Biochemist: The target is a disulfide oxidoreductase, and the binder is an antibody Fv.

Target sequence: MDQVTRDMTIMEVVNKHPQCIRVFYQHGLFCIGCSVAYRETVEQGAAAHGIEVEQLMRELNQAAGDKPGS

Starting design: VH: EVKLEESGGGLVQAGGSMKLSCVASGFTFSNFFFNWVRQSPEKGLEWVAEIRSKADNYATHYAESVKGRFSISRDDSRSTVYLQMNNLRAEDTGIYYCTRGLKKGIRTMGYWGQGTSVTVSS VL: DIVLTQSPASLAVSPGQRATISCRPSESASEDTFTFMNWFQQKPGQPPKLLIYANDIRASGVPARFTGSGSGTDFSLNIHPMEEDDIAMYFCQQEQENGFTFGGGTKLEIK

Structure prediction before any mutation:
Amino acid sequence: MDQVTRDMTIMEVVNKHPQCIRVFYQHGLFCIGCSVAYRETVEQGAAAHGIEVEQLMRELNQAAGDKPGS
Amino acid sequence: EVKLEESGGGLVQAGGSMKLSCVASGFTFSNFFFNWVRQSPEKGLEWVAEIRSKADNYATHYAESVKGRFSISRDDSRSTVYLQMNNLRAEDTGIYYCTRGLKKGIRTMGYWGQGTSVTVSS
Amino acid sequence: DIVLTQSPASLAVSPGQRATISCRPSESASEDTFTFMNWFQQKPGQPPKLLIYANDIRASGVPARFTGSGSGTDFSLNIHPMEEDDIAMYFCQQEQENGFTFGGGTKLEIK
Repeated sequence: MDQVTRDMTIMEVVNKHPQCIRVFYQHGLFCIGCSVAYRETVEQGAAAHGIEVEQLMRELNQAAGDKPGS
Repeated sequence: EVKLEESGGGLVQAGGSMKLSCVASGFTFSNFFFNWVRQSPEKGLEWVAEIRSKADNYATHYAESVKGRFSISRDDSRSTVYLQMNNLRAEDTGIYYCTRGLKKGIRTMGYWGQGTSVTVSS
Repeated sequence: DIVLTQSPASLAVSPGQRATISCRPSESASEDTFTFMNWFQQKPGQPPKLLIYANDIRASGVPARFTGSGSGTDFSLNIHPMEEDDIAMYFCQQEQENGFTFGGGTKLEIK
């Protein structure tokens, strides 16, 4: 069962699974102090940046399942 | 190849003005955020100013020490970032670096120029 | 104002051994804000080079012997094993919503 879904906003994912911040940051989908990126869904952010959403979803759910502090 | 080349530094009297330029190449300029960072023996590395891309309405931010005196700007058609420095003080002396964000839409300073030297004499 | 306190100011380490550099922000981030710790290496006559960003992610091309860790008010850069090529100044930097703050730097030398 996936902990992160493509229709969650990036802010929702980050608040629930902080370890996902690194995945978003590596893809250029999270910017500290940039309000626009926070309101997009994972799917919208992937589309806007030309990122294949299935790959992003795999990375996000892997990060969400990782041990804290890894 | 990402290249950033600063210019416009030199010697200036306290109270004077100076404008720095940073010419960029090797990437799509309009997609990226830029910063100026200065370095001196007394203060080490010190962030000066940030300018964001069109997607973020070209938002700008300044260190408290330079607010009201310095102005960052960009000309996307010339792939150039500028730093207008007014009412210069001795403590503004240092090497000024232009930096580009690590990736499109990312503020982390991933690429640095070689710097241009600014000396403010009293 | 946020101040980043780096310690030690200078560190000498034998090749093959472990070097650890500490960075302590004067305040932790509030619950409504996000910050990242970044680490830079600077060799004489060169601009700083990004090593670690977003607390613990190595920048492209940075060897695995460089590791960032920490949270809150305690962050560290670990270099293991230490190599002669690692002689440099090291700076932490906190990336904040409306700006950046650098630490004072740590000089790393061969013992």

Where is the site?

Structural biologist: It spans a helical stretch including Ile21, Arg22, Tyr25 and Gln26, the loop from Gly28 to Cys34, and nearby residues. Binder residues carry VH or VL, and the rest are the target's; numbering is sequential along each chain. All structures and binding effects here come from computation, with nothing measured in a laboratory.

Biochemist: What happens with VH Arg52 to Asp and VH Arg107 to Tyr?

Structural biologist: VH Arg52, in CDR-H2, hydrogen-bonds to the target's Gly33 backbone. VH Arg107, in CDR-H3, bonds to the Ile32 backbone and rests against Cys31. The mutant is predicted to bind worse than the start, which remains the working design. No reliable pose emerges, but losing those backbone bonds may be responsible.

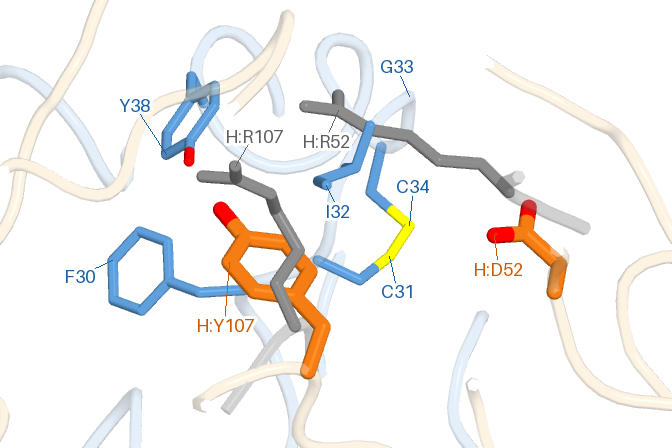
VH Arg52 to Asp and VH Arg107 to Tyr, with old side chains gray, new ones orange and target residues, including Cys31 to Cys34, blue. The close-ups each come from a single predicted structure, whose polar contacts are dashed; the discussion ignores those that don't recur across predictions.

Biochemist: And VH Ile106 to Gln, VL Ile57 to Leu and VL Glu95 to His?

Structural biologist: VH Ile106 lies against target Tyr25 and Gly28. VL Ile57, in CDR-L2, meets Arg22 and Gln26, while VL Glu95, in CDR-L3, hydrogen-bonds to Tyr25 and contacts Ile32. This scores below the start. Its placement is uncertain, though disturbing two partners of Tyr25 could be costly.

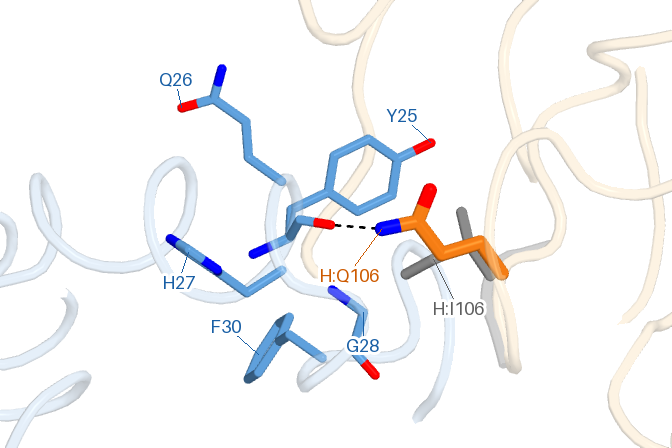
VH Ile106 to Gln near target Tyr25 and Gly28.

Biochemist: What about VH Ile106 to Lys, VH Thr108 to Ile and VL Ile57 to Gln?

Structural biologist: Both isoleucines pack as before, and VH Thr108 hydrogen-bonds to target Tyr25. Predicted affinity is far lower, with no trustworthy pose. Two greasy contacts turn polar and a hydroxyl disappears, any of which might matter.

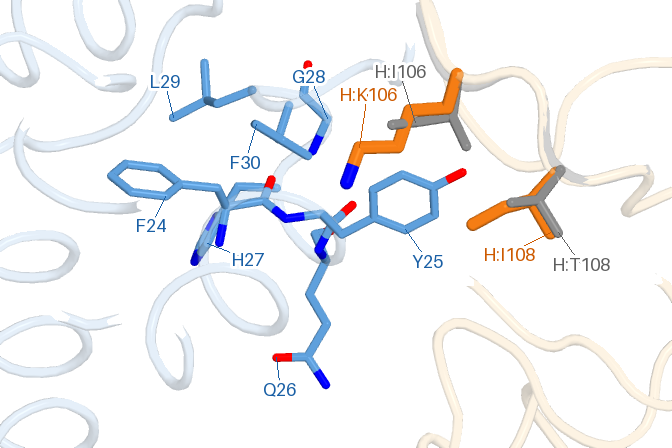
VH Ile106 to Lys and VH Thr108 to Ile, laid onto the earlier pose near target Tyr25 and Gly28.

Biochemist: VL Phe36 to Val with VL Ile57 to Leu?

Structural biologist: VL Phe36, in CDR-L1, covers target Ile21, Tyr25 and Ile32; VL Ile57 meets Arg22 and Gln26. The mutant is predicted to bind better and becomes the working design. Valine keeps Tyr25 and Ile32, leucine keeps both partners, and VL Phe34 and VL Glu97 lose their packing against Ile32. Contacts alone don't explain the gain; perhaps removing the ring eases crowding.

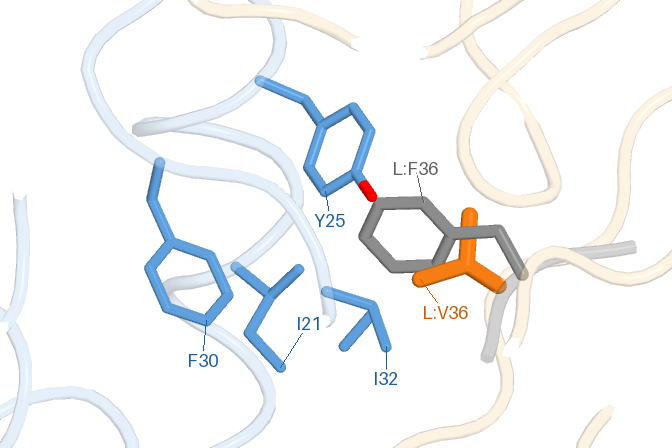
VL Phe36 to Val beside target Ile21, Tyr25 and Ile32.

Biochemist: How about VH Ile106 to Leu and VH Arg107 to Lys?

Structural biologist: The isoleucine contacts target Tyr25 and Gly28; the arginine now touches Cys31 and Cys34 and bonds to the Ile32 backbone. This scores above the working design, and both swaps carry forward. The new residues retain all those contacts except Cys34. Leucine's different branching may fit better against Gly28, which has no side chain, but neither swap is tested alone.

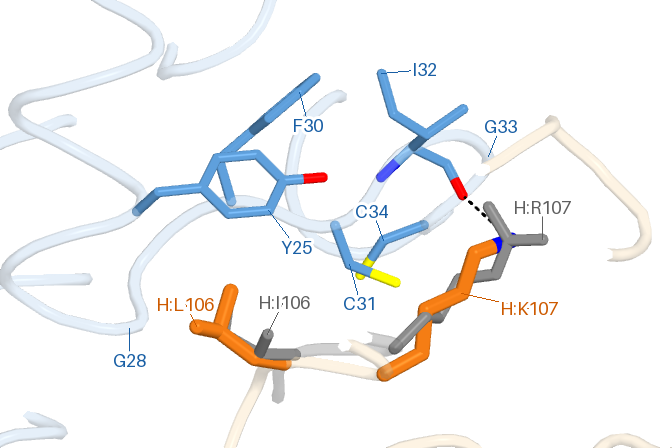
VH Ile106 to Leu and VH Arg107 to Lys near target Tyr25, Gly28, Cys31 and Ile32.

Biochemist: And VH Phe33 to Ile with VL Gln96 to Lys?

Structural biologist: VH Phe33, in CDR-H1, only grazes target Cys31 at this stage, and VL Gln96 grazes Ile32. Predicted affinity is about the same, so the working design stays. Isoleucine makes no lasting contact and lysine still skims Ile32, suggesting little is at stake in this pose.

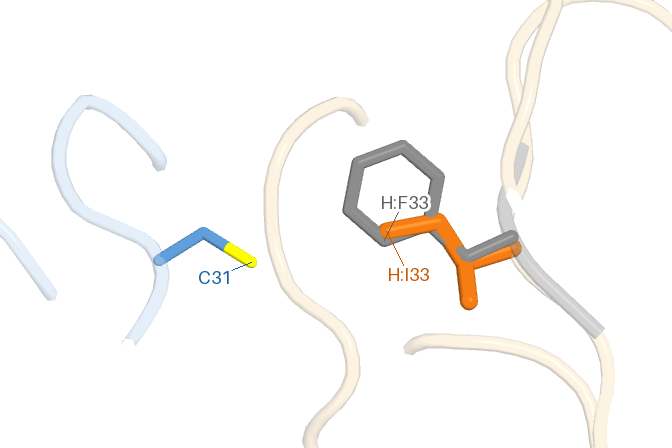
VH Phe33 to Ile near target Cys31.

Biochemist: What of VH Lys107 to Arg, VH Thr108 to Ser and VL Asp56 to Glu?

Structural biologist: The lysine holds target Cys31 and the Ile32 backbone, the threonine now just brushes Tyr25, and the aspartate forms a salt bridge with Arg22. Predicted affinity is higher, making this the working design. Each replacement keeps those contacts. Elsewhere, VH Ala55 gains a backbone hydrogen bond to Arg39, VH Asp56 meets Cys34, and VL Leu57 reaches Tyr25. The swaps may together let the Fv settle more closely.

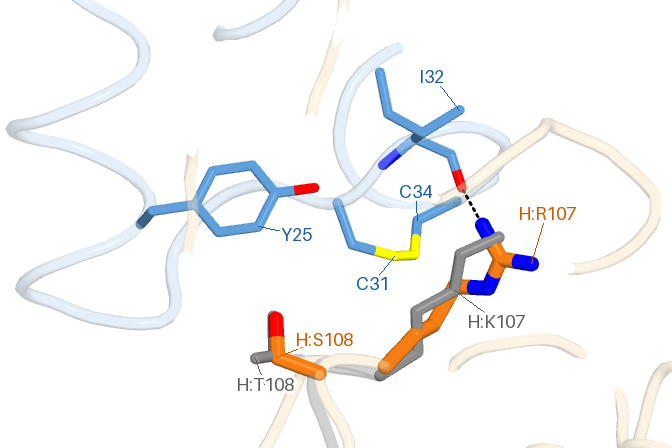
VH Lys107 to Arg and VH Thr108 to Ser near target Tyr25, Cys31 and Ile32.

Biochemist: VH Phe33 to Tyr with VL Ala54 to Leu?

Structural biologist: The phenylalanine now rests on target Cys34, and the alanine, in CDR-L2, on Tyr25. The mutant scores far below the working design and cannot be placed reliably. Both swaps add bulk, so crowding is plausible.

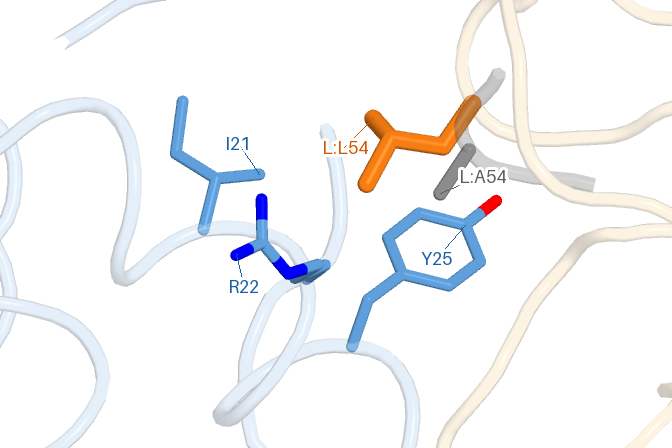
VL Ala54 to Leu beside target Ile21, Arg22 and Tyr25.

Biochemist: What about VH Ala55 to Gly, VH Asn57 to Ser and VL Leu57 to Tyr?

Structural biologist: The alanine has its backbone bond to target Arg39, the asparagine brushes Ser35, and the leucine spans Arg22, Tyr25 and Gln26. This is predicted to bind far worse. Glycine only skims Ser35, Val36 and Arg39, and serine has no stable contact. Tyrosine keeps Arg22 and Gln26 and bonds to the Arg22 backbone, but neither it nor framework VL Tyr53 now packs against Tyr25. The new bond apparently cannot offset the losses.

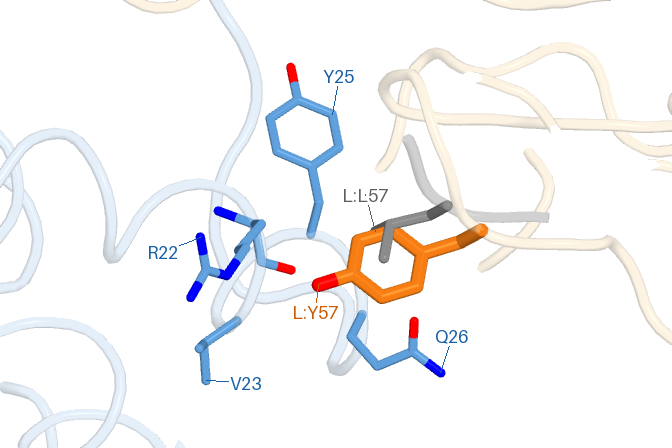
VL Leu57 to Tyr beside target Arg22, Tyr25 and Gln26.

Biochemist: And VH Leu106 to Arg with VL Glu97 to Asp?

Structural biologist: The leucine covers target Tyr25 and Gly28, and the glutamate lies against Gly33. Predicted affinity is far lower, and the pose is unresolved. A charge may suit the leucine's patch poorly, or aspartate may fall short of the loop.

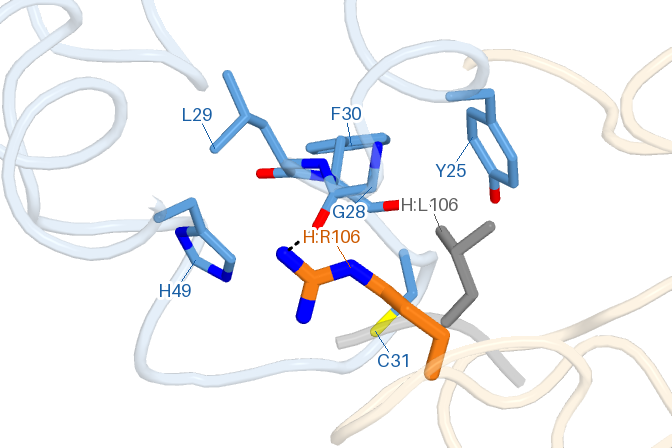
VH Leu106 to Arg near target Tyr25, Gly28 and Phe30.

Biochemist: VL Val36 to Ile with VL Leu57 to Trp?

Structural biologist: Both touch target Tyr25, with valine also on Ile32 and leucine on Arg22 and Gln26. The mutant is predicted to bind far worse. Without a dependable pose, I can only suspect too much bulk around Tyr25.

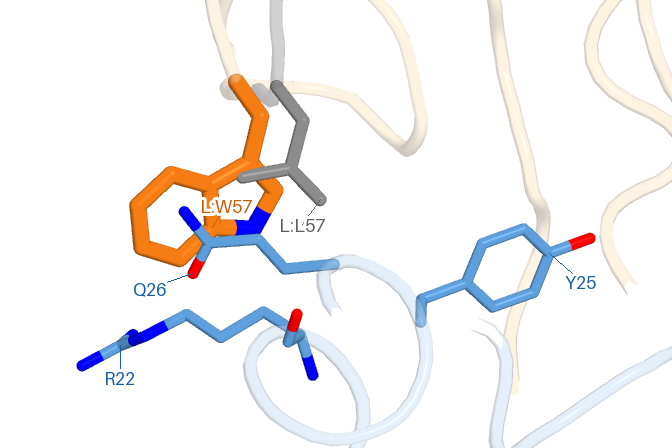
VL Leu57 to Trp beside target Arg22, Tyr25 and Gln26.

Biochemist: What if VL Val36 to Ile accompanies VH Leu106 to Gln?

Structural biologist: Valine contacts target Tyr25 and Ile32, and leucine Tyr25 and Gly28. This scores far below the working design. Isoleucine keeps valine's partners and VL Phe34 gains Val14, while glutamine trades leucine's packing for a bond to the Tyr25 backbone. Lost hydrophobic contact is a likely cost, though the isoleucine may contribute.

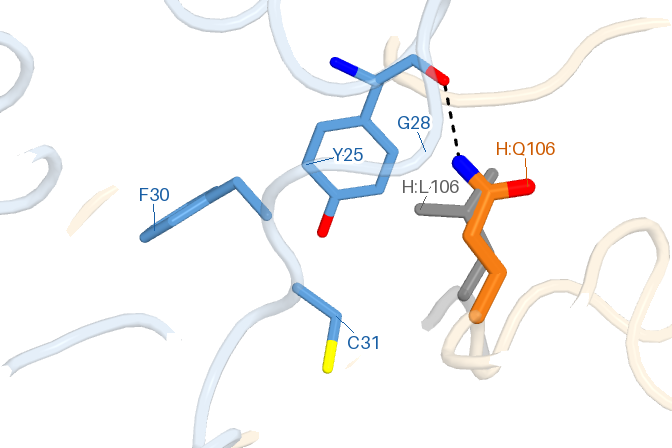
VH Leu106 to Gln near target Tyr25 and Gly28.

Biochemist: How about VH Arg52 to His, VH Leu106 to Ile and VH Ser108 to Ala?

Structural biologist: Arginine bonds to the target's Gly33 backbone, leucine covers Tyr25 and Gly28, and serine brushes Tyr25. Predicted affinity is far lower. Histidine hardly reaches Gly33, isoleucine keeps the packing, and alanine has no consistent contact. Tyr25 also loses VL Tyr53's packing and VL Glu95's hydrogen bond, so the hold on both loop and helix seems to loosen.

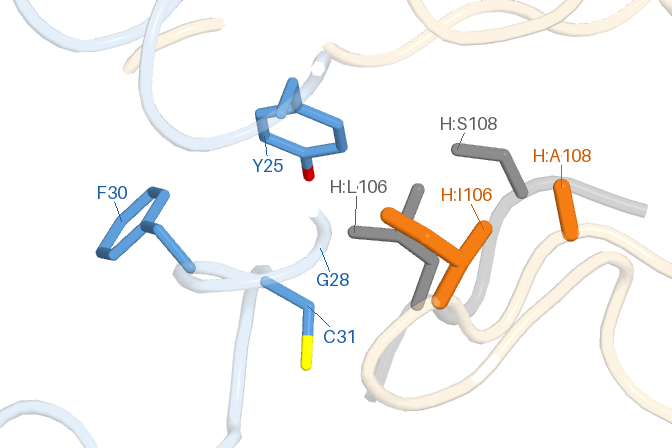
VH Leu106 to Ile and VH Ser108 to Ala near target Tyr25 and Gly28.

Biochemist: And VL Leu57 to Val with VL Glu97 to Gln?

Structural biologist: Leucine spans target Arg22, Tyr25 and Gln26, and glutamate meets Gly33. The mutant is predicted to bind worse. Glutamine keeps Gly33, but valine misses Tyr25, probably for lack of reach. VL Phe34 gains Val14, while VH Ala55 loses its Arg39 bond and VH Asp56 its Cys34 contact.

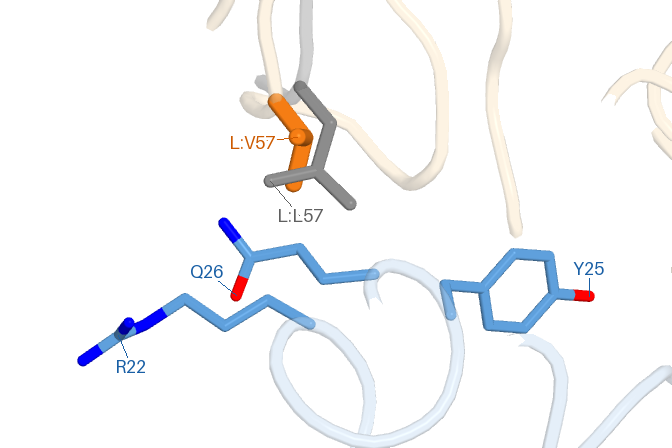
VL Leu57 to Val beside target Arg22, Tyr25 and Gln26.

Biochemist: VH Arg52 to Val with VL Leu57 to Trp?

Structural biologist: Arginine holds the target's Gly33 backbone, and leucine lies along the Tyr25 helix. This scores far below the working design, with no convincing pose. Valine's side chain cannot hydrogen-bond, and tryptophan may be too large.

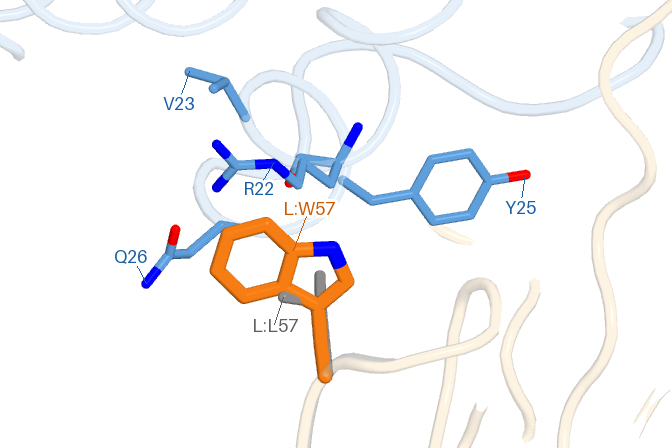
VL Leu57 to Trp, laid onto the earlier pose beside target Arg22, Tyr25 and Gln26.

Biochemist: What about VH Leu106 to Gln, VH Arg107 to Lys and VL Glu95 to Asp?

Structural biologist: Leucine covers target Tyr25 and Gly28, arginine holds Cys31 and the Ile32 backbone, and glutamate both touches and hydrogen-bonds to Tyr25. Predicted affinity is far lower. Glutamine keeps Tyr25 and bonds to the Phe30 backbone but leaves Gly28. Lysine adds Cys34, while aspartate merely grazes Tyr25 and Ile32. VL Glu56 gains packing against Arg22, but VH Ala55 loses its Arg39 bond, and VH Asp56 its Cys34 contact and Ser35 backbone bond. The shorter acid and the polar replacement for leucine may both cost.

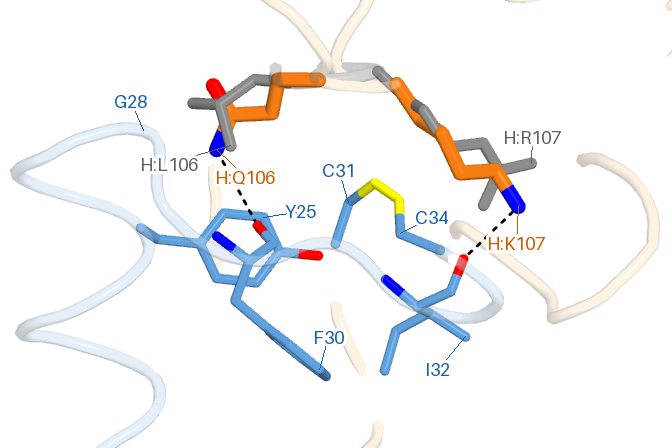
VH Leu106 to Gln and VH Arg107 to Lys near target Tyr25, Phe30, Cys31 and Ile32.

Biochemist: And VH Phe33 to Leu, VH Leu106 to Trp and VL Leu57 to Ser?

Structural biologist: VH Phe33 rests on target Cys34, and both leucines touch Tyr25 and its neighbors. The mutant is predicted to bind far worse. Its pose is uncertain; resizing three packing residues at once may spoil the fit.

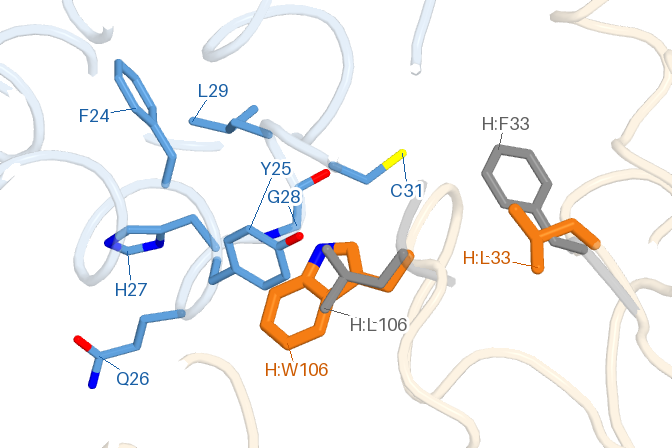
VH Leu106 to Trp and VH Phe33 to Leu, laid onto the earlier pose near target Tyr25, Gly28 and Cys31.

Biochemist: Which design comes out best overall?

Structural biologist: The one carrying VH Ile106 to Leu, VH Thr108 to Ser, VL Phe36 to Val, VL Asp56 to Glu and VL Ile57 to Leu. It is predicted to bind far better than the start, with moderate confidence in the modelled interface.

Final design: VH: EVKLEESGGGLVQAGGSMKLSCVASGFTFSNFFFNWVRQSPEKGLEWVAEIRSKADNYATHYAESVKGRFSISRDDSRSTVYLQMNNLRAEDTGIYYCTRGLKKGLRSMGYWGQGTSVTVSS VL: DIVLTQSPASLAVSPGQRATISCRPSESASEDTFTVMNWFQQKPGQPPKLLIYANELRASGVPARFTGSGSGTDFSLNIHPMEEDDIAMYFCQQEQENGFTFGGGTKLEIK

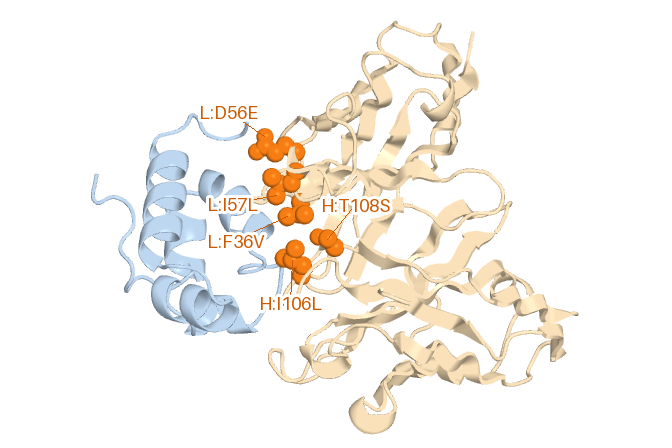
The final complex, with the target pale blue, the binder pale orange and side chains that differ from the start as orange spheres.

Biochemist: So what does this target want from a binder?

Structural biologist: The predictions favor surrounding target Tyr25 with small or medium aliphatic side chains: VH Leu106, VL Val36, VL Ala54 and VL Leu57. VL Tyr53 adds packing, VL Glu95 is long enough to hydrogen-bond to Tyr25, and the acidic VL Glu56 pairs with Arg22.

They also favor long hydrogen-bond donors that reach the target's backbone: VH Arg52 to Gly33, VH Arg107 to Ile32, where lysine also serves, and VH Lys103 to Gln26. VH Phe33 and VH Asp56 cover Cys34, with the aspartate also bonding to Ser35, and VH Ala55 reaches Arg39.

They argue against polar, charged or very large replacements for VH Leu106, aromatic, polar or shorter ones for VL Leu57, extra bulk at VL Val36 or VL Ala54, and giving up VH Arg52 or VL Glu95. Because every mutant combines swaps, each of these preferences remains an inference.